The target was a bacterial protein of the nuclear transport factor 2 family, and the sequence used may represent one domain of it. The binder was a nanobody of 113 residues. Every structure and every gain or loss of binding described here was computed, not measured.

Target sequence: MDDREQKLATLRAILEGFNAHDVDAILRHFSRDCVFESPRGPEPCGRRFEGIEEVHRGLSARFETIPDVRYDSHGDFVDGDRAVSEWTIRGTTTDGAAIEVRGCDIWTFAPDGRVAVKNSFWKIRDE

Starting nanobody: QVQLQESGGGLVQPGGSLRLSCAASGTTIGETANGWYRQAPGKERELVASIFKKGFTMYAESVEGRFTISRDNVKNTLYLQMNSLKPEDTAMYYCRDLDTGSWGQGTQVTVSS

A model of the two together, with the target as the first chain:
């Protein structure tokens, strides 16, 4: 399997992990010093999680705040060590708000093929 | 309230082995993500090994192949088996509940001839 096809397979496995709410299945594809930047938070980058333990907490929080969350894929592409996943996130927050938003991840892969960076973005949905 | 108590540290010669234990109360080891960290003098606390909720493990590169993290859900205890110990493994070792952020008080490991 060539390097690009392996990265695409990794992204598919990660999405499956998200839809199974299985943080272990997601994190096995990540490097120890990985970074996750969430699409929402108090900083210009959203919220930044550095290292596998913080990223574990940040990813787990998605399933805690939107317990029925699902991602519908609109495709991925890879160019070298960078990649993009496009999707729609759907669910209901624990306080009853409906979520349905287009978003994407911009990925950076480490040389060993593990994820170094997951940088997430959502469309801003005005009223 | 989550309480974590490490034990099993001590003085050991290079090449030797130790097994660290972390007894937990107020949390269930088999239902949380857990980690072992260490802090050598003058250095930041670093993650050594982690075990996630469904059993995925990850190790720092410096200890991979020598250390094994495990847990016993009946005893509610997290373990770190440390083999082939080197002087650079000398540190205070801490267990941590990664879901709550709670820390143990630590146990000293000293590897010296």
């Amino acid at each position: 399997m060539d390097d690009r096809e392996q990265k695409l397979a990794t992204l598919r496995a990660i999405l499956e992990g998200f839809n199974a709410h299985d943080v272990d299945a997601i994190l096995r594809h990540f490097s120890r010093d990985c970074v996750f930047e969430s699409p929402r938070g108090p900083e210009p980058c959203g919220r930044r999680f550095e290292g596998i333990e913080e990223v574990h907490r940040g990813l787990s929080a998605r399933f805690e705040t939107i317990p029925d969350v699902r991602y519908d894929s609109h495709g991925d592409f890879v160019d070298g060590d960078r990649a993009v996943s496009e999707w729609t996130i759907r669910g209901t927050t624990t306080d009853g708000a409906a979520i349905e938003v287009r978003g994407c991840d911009i990925w950076t892969f480490a040389p060993d093929g593990r994820v170094a960076v997951k940088n997430s973005f959502w469309k801003i949905r005005d009223e | 309230q989550v309480q974590l108590q490490e034990s099993g540290g001590g003085l050991v010669q290079p090449g030797g082995s130790l097994r660290l234990s972390c007894a937990a109360s107020g949390t269930t080891i088999g239902e949380t993500a857990n980690g072992w960290y260490r802090q050598a003098p003058g250095k930041e606390r670093e993650l050594v090994a982690s075990i996630f909720k469904k059993g995925f493990t990850m190790y720092a590169e410096s200890v991979e192949g020598r250390f094994t993290i495990s847990r016993d859900n009946v005893k509610n205890t997290l373990y770190l088996q440390m083999n082939s110990l080197k002087p650079e493994d000398t540190a205070m070792y801490y267990c941590r509940d990664l879901d709550t952020g709670s820390w143990g008080q630590g146990t000293q490991v000293t590897v010296s001839s």

The site was largely helical. One stretch of the target presented D24, L27 and R28, and another I52, E53, H56 and R57, with F30 and R32 in adjoining loops. It thus mixed nonpolar side chains with charges of both signs. Residues are numbered sequentially along each chain, without an antibody numbering scheme.

In the starting model, the nanobody's CDR2 made most of the contacts, chiefly around target D24, L27 and I52, while CDR1 reached H56 and CDR3 met E53 and R57. A script chose the mutations, applying each set to the incumbent, the best design up to that point.

## Design 1

With F52T in CDR2 and L98Y in CDR3, predicted binding was much weaker. Binder F52 had packed against target L27, I52 and H56, and binder L98 against target E53. The variant could not be placed reliably on the target, so its contacts were unknown. Threonine was probably too small to cover what the phenyl ring had covered, though the tyrosine may have shared the blame.

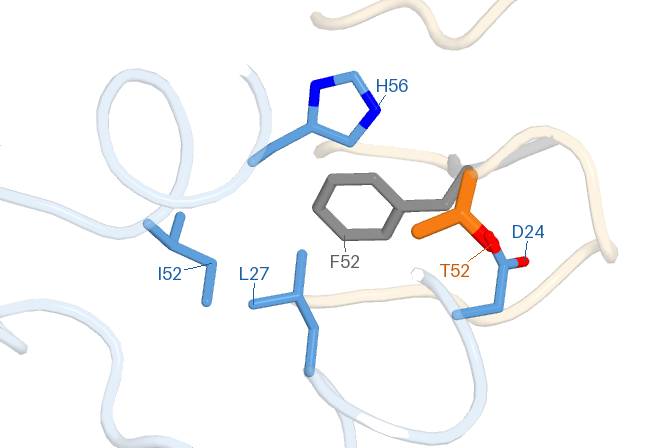
F52T near target D24, L27, I52 and H56, overlaid on the incumbent's pose, with the old side chain gray, the new one orange and target residues blue. These views use one predicted model apiece and draw its polar contacts as dashes; only those that persist from model to model count as bonds in the text.

## Design 2

A33V in CDR1 and D99R in CDR3 made the modelled interaction far weaker, leaving no dependable pose. Binder A33 had rested on target H56, and binder D99 had formed a salt bridge and a backbone hydrogen bond with target R57. Arginine would bring like charges together, while the branched valine may have crowded the histidine.

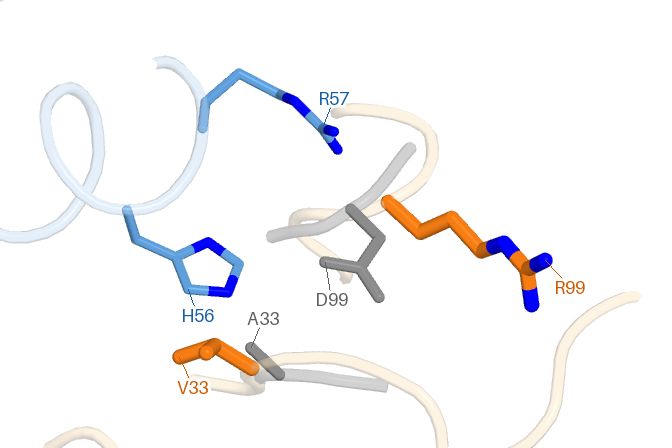
A33V and D99R overlaid on the incumbent's pose, beside target H56 and R57.

## Design 3

The pairing of F56L in CDR2 with G101E in CDR3 was expected to enhance affinity. Binder L56 kept the phenylalanine's backbone hydrogen bond to target D24 and its packing on D24, L27 and R28. Binder position 101 had no steady contact before or after, so the contacts did not explain the gain. This design became the incumbent, carrying both mutations forward.

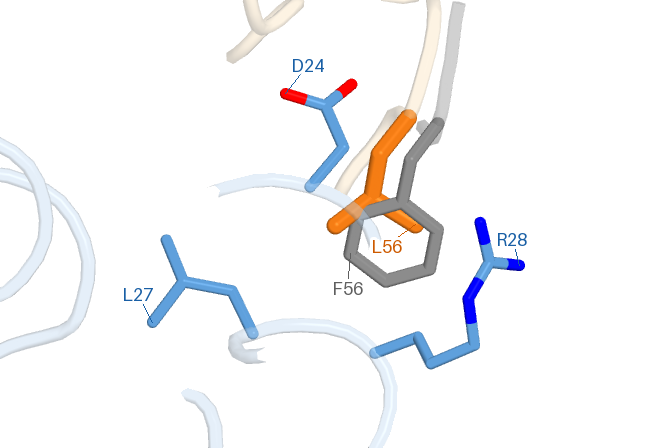
F56L with target D24, L27 and R28.

## Design 4

Predicted binding fell sharply with F52H and L56Y, both in CDR2. The old side chains had both lain against target L27, with binder F52 also reaching I52 and H56. No trustworthy pose emerged for the variant. Histidine kept a ring but made it smaller and more polar, plausibly a poor match for leucine and isoleucine. The tyrosine's effect could not be separated.

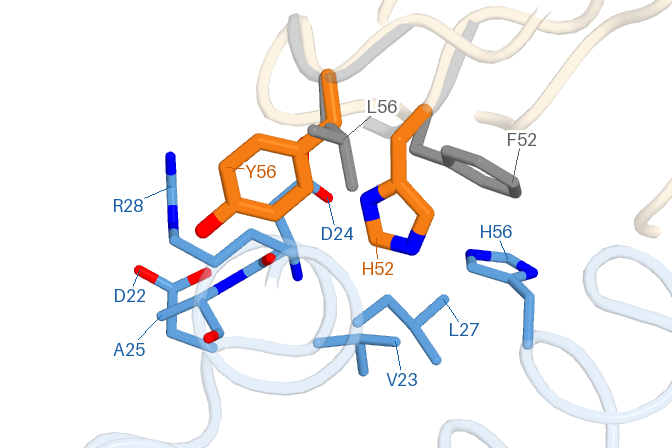
F52H and L56Y overlaid on the incumbent's pose, among target residues including D24, L27, R28 and H56.

## Design 5

T32N in CDR1, K54S in CDR2 and L98W in CDR3 together made the modelled interaction stronger. Binder K54 had formed a salt bridge with target D22. Serine gave that up but kept the packing and backbone hydrogen bond at target D24, and added a further hydrogen bond to it, as suits a short hydroxyl side chain beside a carboxylate. Binder L98 had touched only target E53, whereas the broad indole of W98 packed on I52, E53 and H56. Position 32 had no steady contact in either form.

The neighbors adjusted as well. Binder R96 gained packing and a salt bridge with target E53, and binder F52 gained contact with D24 while losing H56. Binder G55 and L56 lost their backbone hydrogen bonds to D24. The added contacts apparently outweighed the losses, although no single mutation could be credited. All three passed into the new incumbent.

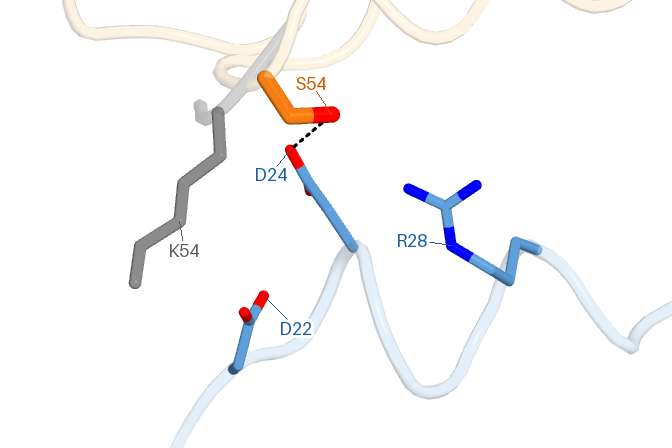
K54S with target D22, D24 and R28.

## Design 6

The CDR2 mutations S50K and Y59I were expected to reduce affinity greatly. Binder S50 had only grazed target I52, and binder Y59 had been in marginal contact with target R32. The variant had no reliable placement. Such light contacts explained little, though a long, charged lysine may have fitted badly beside the isoleucine.

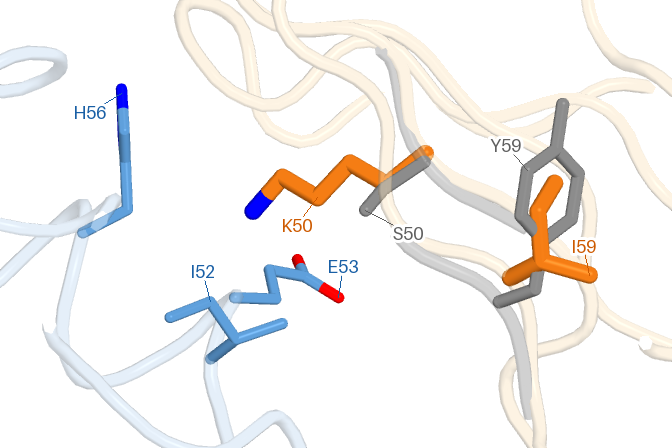
S50K and Y59I overlaid on the incumbent's pose, with target I52, E53 and H56.

## Design 7

With S50Q, K53R and Y59G, all in CDR2, predicted binding was far weaker and the pose uncertain. Binder K53 had met target D24 through a backbone hydrogen bond, which arginine could in principle have kept. Changing the lightly engaged S50 and Y59 may have disturbed the support for CDR2, but the contacts did not identify a cause.

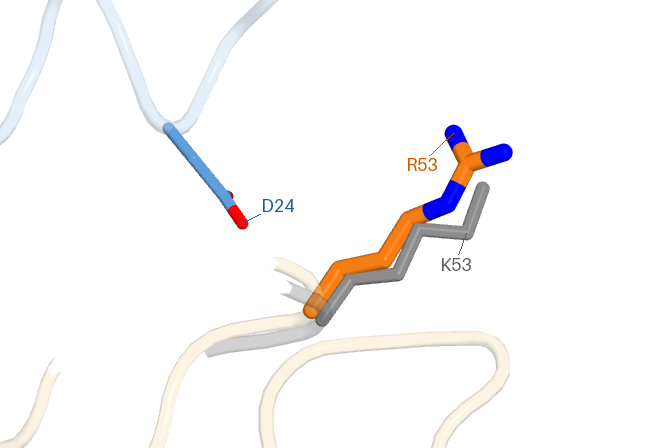
K53R overlaid on the incumbent's pose, next to target D24.

## Design 8

The modelled interaction became much weaker after I29V in CDR1 and E101K in CDR3. Binder E101 had brushed target R57, whereas K101 made no steady contact. Position 29 had none before or after, and binder A33 lost its packing on target H56. Reversing the charge near R57 plausibly turned attraction into repulsion, although the smaller valine might also have shifted CDR1.

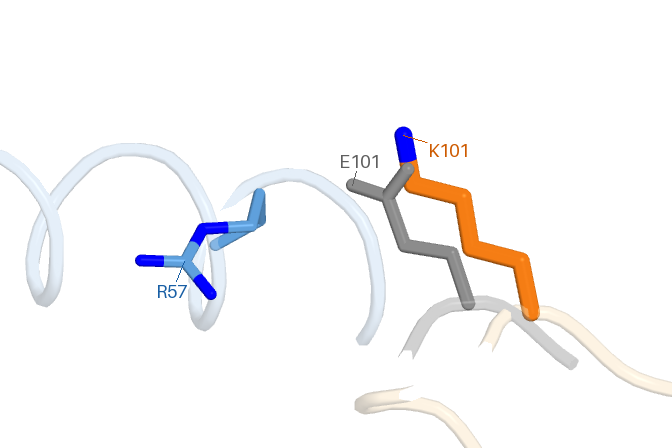
E101K with target R57.

## Design 9

S50G and Y59Q in CDR2, joined by R96L in CDR3, greatly weakened predicted binding, and no credible pose was found. Leucine could not reproduce the salt bridge between binder R96 and target E53. The other mutations altered only faint contacts with target I52 and R32, but glycine may also have loosened the base of CDR2.

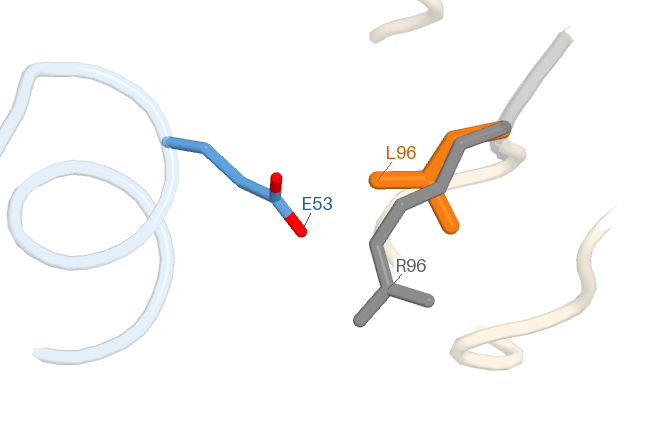
R96L overlaid on the incumbent's pose, beside target E53.

## Design 10

A large reduction in affinity was expected from F52N, S54G and Y59L in CDR2. Binder F52 had packed on target D24, L27 and I52, S54 had hydrogen-bonded to D24, and Y59 had skimmed R32. The variant's position remained unresolved. Losing both the phenyl ring and the serine hydroxyl probably undermined the nonpolar and polar sides of this patch at once.

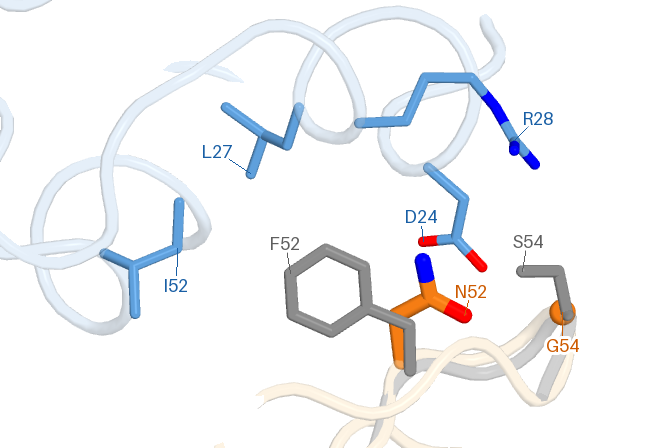
F52N and S54G overlaid on the incumbent's pose, with target D24, L27, R28 and I52.

## Design 11

For Y59F in CDR2 with R96F in CDR3, predicted binding was much weaker, with no convincing pose. The first mutation removed only a hydroxyl from a residue at the edge of target R32. The second replaced the charged partner of target E53 with a rigid, nonpolar ring, and seemed the likelier cause.

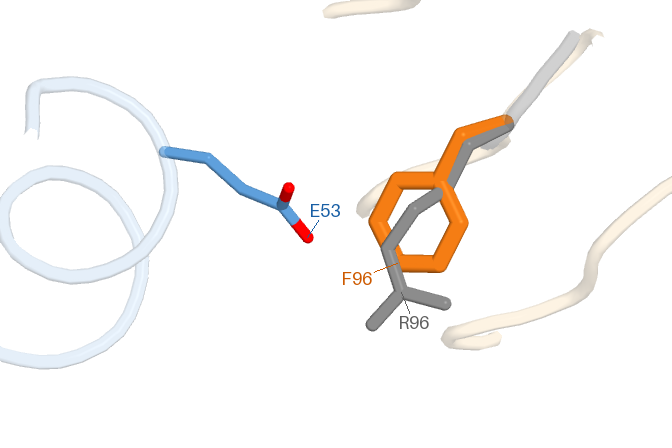
R96F overlaid on the incumbent's pose, near target E53.

## Design 12

F52K and L56F in CDR2, with R96E in CDR3, left the modelled interaction far weaker and the pose undetermined. Lysine introduced a charge where binder F52 had covered target L27 and I52, and glutamate turned the salt bridge with target E53 into a likely repulsion. Either could have masked any effect at binder position 56, where leucine had packed on target R28.

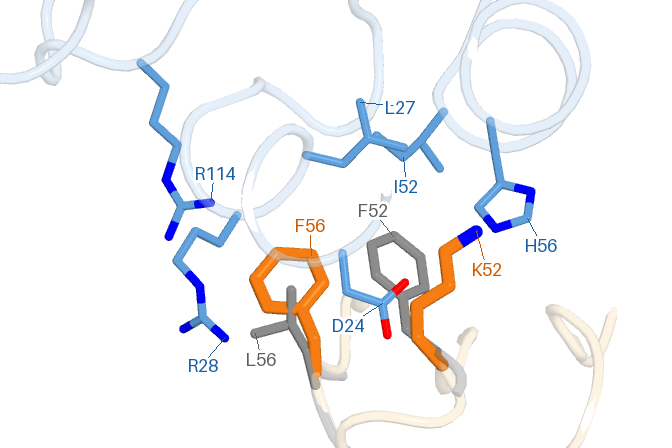
F52K and L56F overlaid on the incumbent's pose, with target D24, L27, R28, I52, H56 and R114.

## Design 13

The CDR3 mutations R96M and D99G were expected to reduce affinity. Binder R96 had packed on target E53 and formed a salt bridge with it, but M96 only just reached it. Binder D99 had lightly touched target H56 and R57, and G99 made no steady contact. Methionine's length apparently could not stand in for arginine's charge, though glycine's flexibility may have contributed.

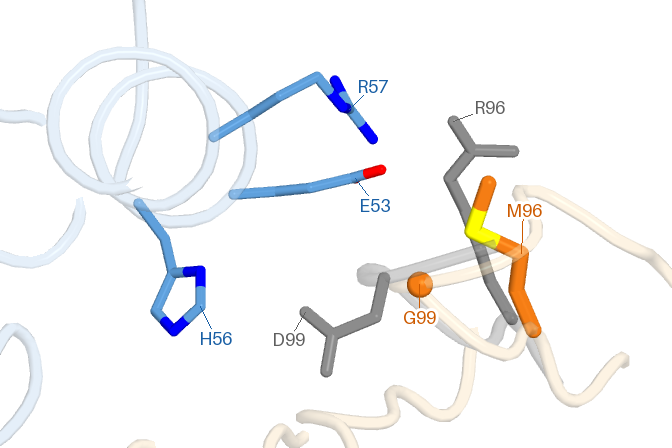
R96M and D99G with target E53, H56 and R57.

## Design 14

Predicted binding dropped steeply with A33R in CDR1 and F52W in CDR2, and the variant could not be positioned with confidence. Both mutations enlarged residues already in contact, binder A33 with target H56 and binder F52 with D24, L27 and I52. Crowding was a plausible explanation at either position.

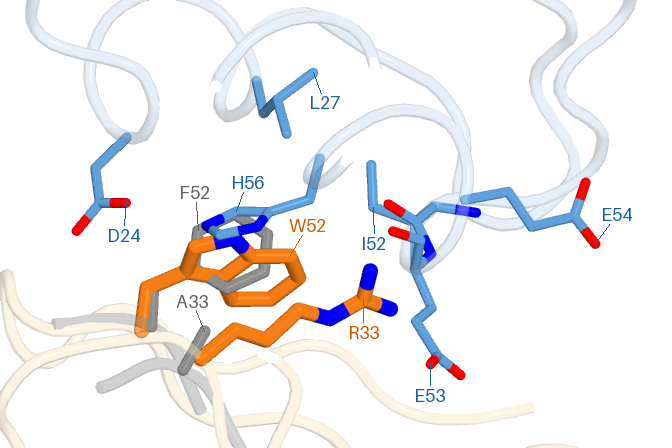
A33R and F52W overlaid on the incumbent's pose, with target D24, L27, I52, E53, E54 and H56.

## Design 15

M58L in CDR2 and W98F in CDR3 made the modelled interaction much weaker, without a reliable pose. Binder M58 and W98 had both packed on target I52, with W98 extending over E53 and H56. The replacements were still hydrophobic, so shape probably mattered: leucine is branched and shorter than methionine, and phenylalanine covers less surface than tryptophan.

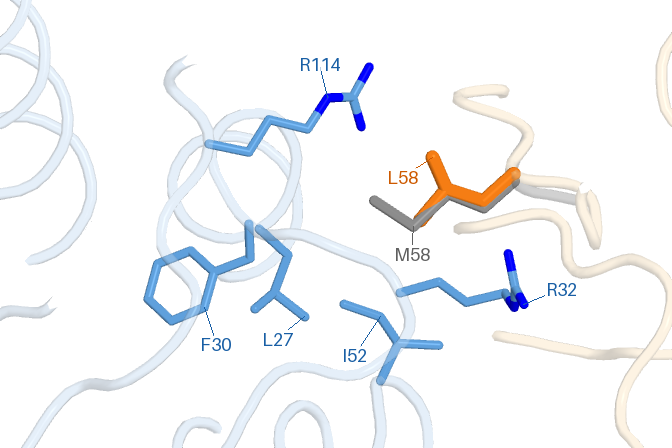
M58L with target L27, F30, R32, I52 and R114.

## Design 16

Together, K53Y and L56F in CDR2 and E101Y in CDR3 were expected to reduce affinity severely. Binder K53 had made a backbone hydrogen bond to target D24, L56 had packed on R28, and E101 had lain at the fringe of R57. No firm pose resulted. The tyrosines each removed a charge from near an opposite one, which may have hurt, but the individual effects were unresolved.

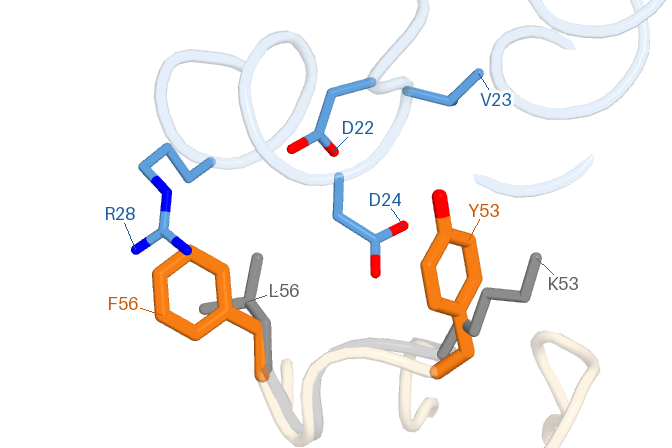
K53Y and L56F overlaid on the incumbent's pose, with target D22, V23, D24 and R28.

## Design 17

With F52I in CDR2 and R96K in CDR3, predicted binding was far weaker and the placement unreliable. Both mutations preserved broad chemical character. Isoleucine, however, lacked the flat face that binder F52 had offered target D24, L27 and I52, and lysine lacked the forked guanidinium that binder R96 had offered E53. Geometry apparently mattered at one or both positions.

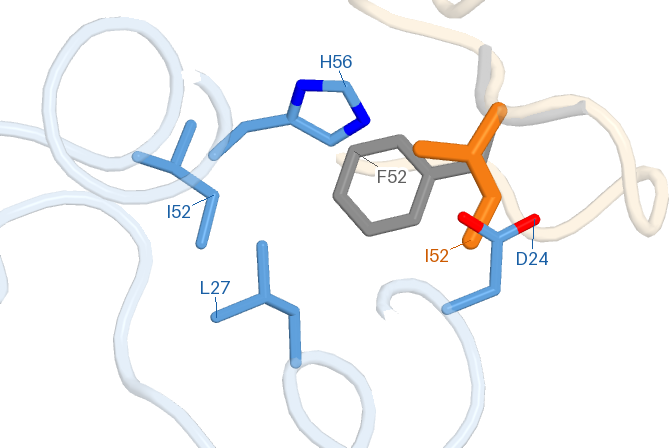
F52I overlaid on the incumbent's pose, with target D24, L27, I52 and H56.

## Design 18

L56F in CDR2 and D99N in CDR3 made the modelled interaction much stronger. The restored binder F56 packed on target R28, as leucine had. Binder N99 made no steady contact, where aspartate had grazed target H56 and R57, and binder F52 regained its packing on H56.

An aromatic face can suit an arginine, and a neutral amide may have relieved repulsion from binder E101 nearby. Neither idea was tested alone, and these modest contact changes did not account for the size of the gain. L56F had also appeared in two much poorer designs, so it was no guarantee of improvement. This design became the incumbent.

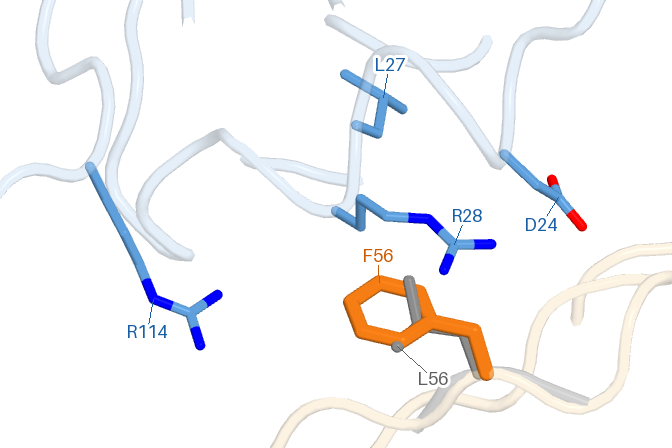
L56F with target D24, L27, R28 and R114.

## What the predictions favored

Design 18 was the best overall, with a confidently modelled interface and far stronger predicted binding than the start. It carried T32N, K54S, L98W, D99N and G101E, with position 56 back at phenylalanine.

Final nanobody: QVQLQESGGGLVQPGGSLRLSCAASGTTIGENANGWYRQAPGKERELVASIFKSGFTMYAESVEGRFTISRDNVKNTLYLQMNSLKPEDTAMYYCRDWNTESWGQGTQVTVSS

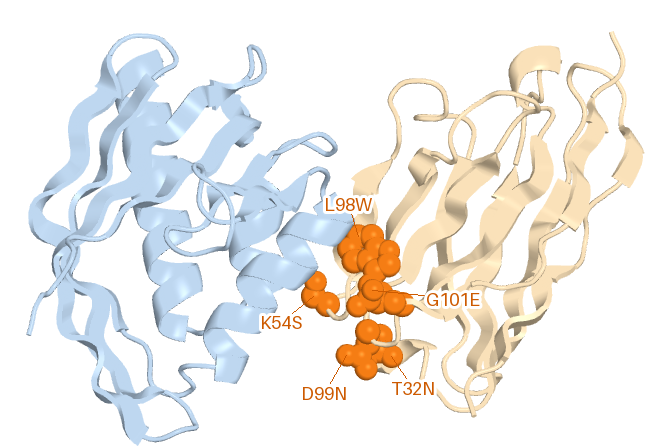
The whole final complex, with the target pale blue, the binder pale orange and side chains that differ from the start shown as orange spheres.

The predictions favored a fitted nonpolar center. Binder F52 lay across target D24, L27, I52 and H56, W98 covered I52, E53 and H56, and M58 added packing on I52. A small A33 sat against target H56. At the edges, F56 packed on target R28, where leucine was also tolerated, and framework A60 met R32.

Around this center, they favored complementary polar partners. Target D24 took hydrogen bonds from the short binder S54, along with a backbone hydrogen bond involving K53. Target E53 formed a salt bridge with binder R96 and a hydrogen bond with framework Y37. Target R57 formed a salt bridge with binder E101, which may have offset the like charge of R96 nearby. With E101 present, position 99 did not need to be acidic.

The changes to avoid were replacing binder F52 or R96, even conservatively, enlarging A33, altering the M58 and W98 pair, and adding positive charge at 99 or 101 near target R57. Designs that changed S50 or Y59 also fared badly, despite those residues' slight contacts. Because every mutation came with others, these preferences describe combinations more securely than they describe any single residue.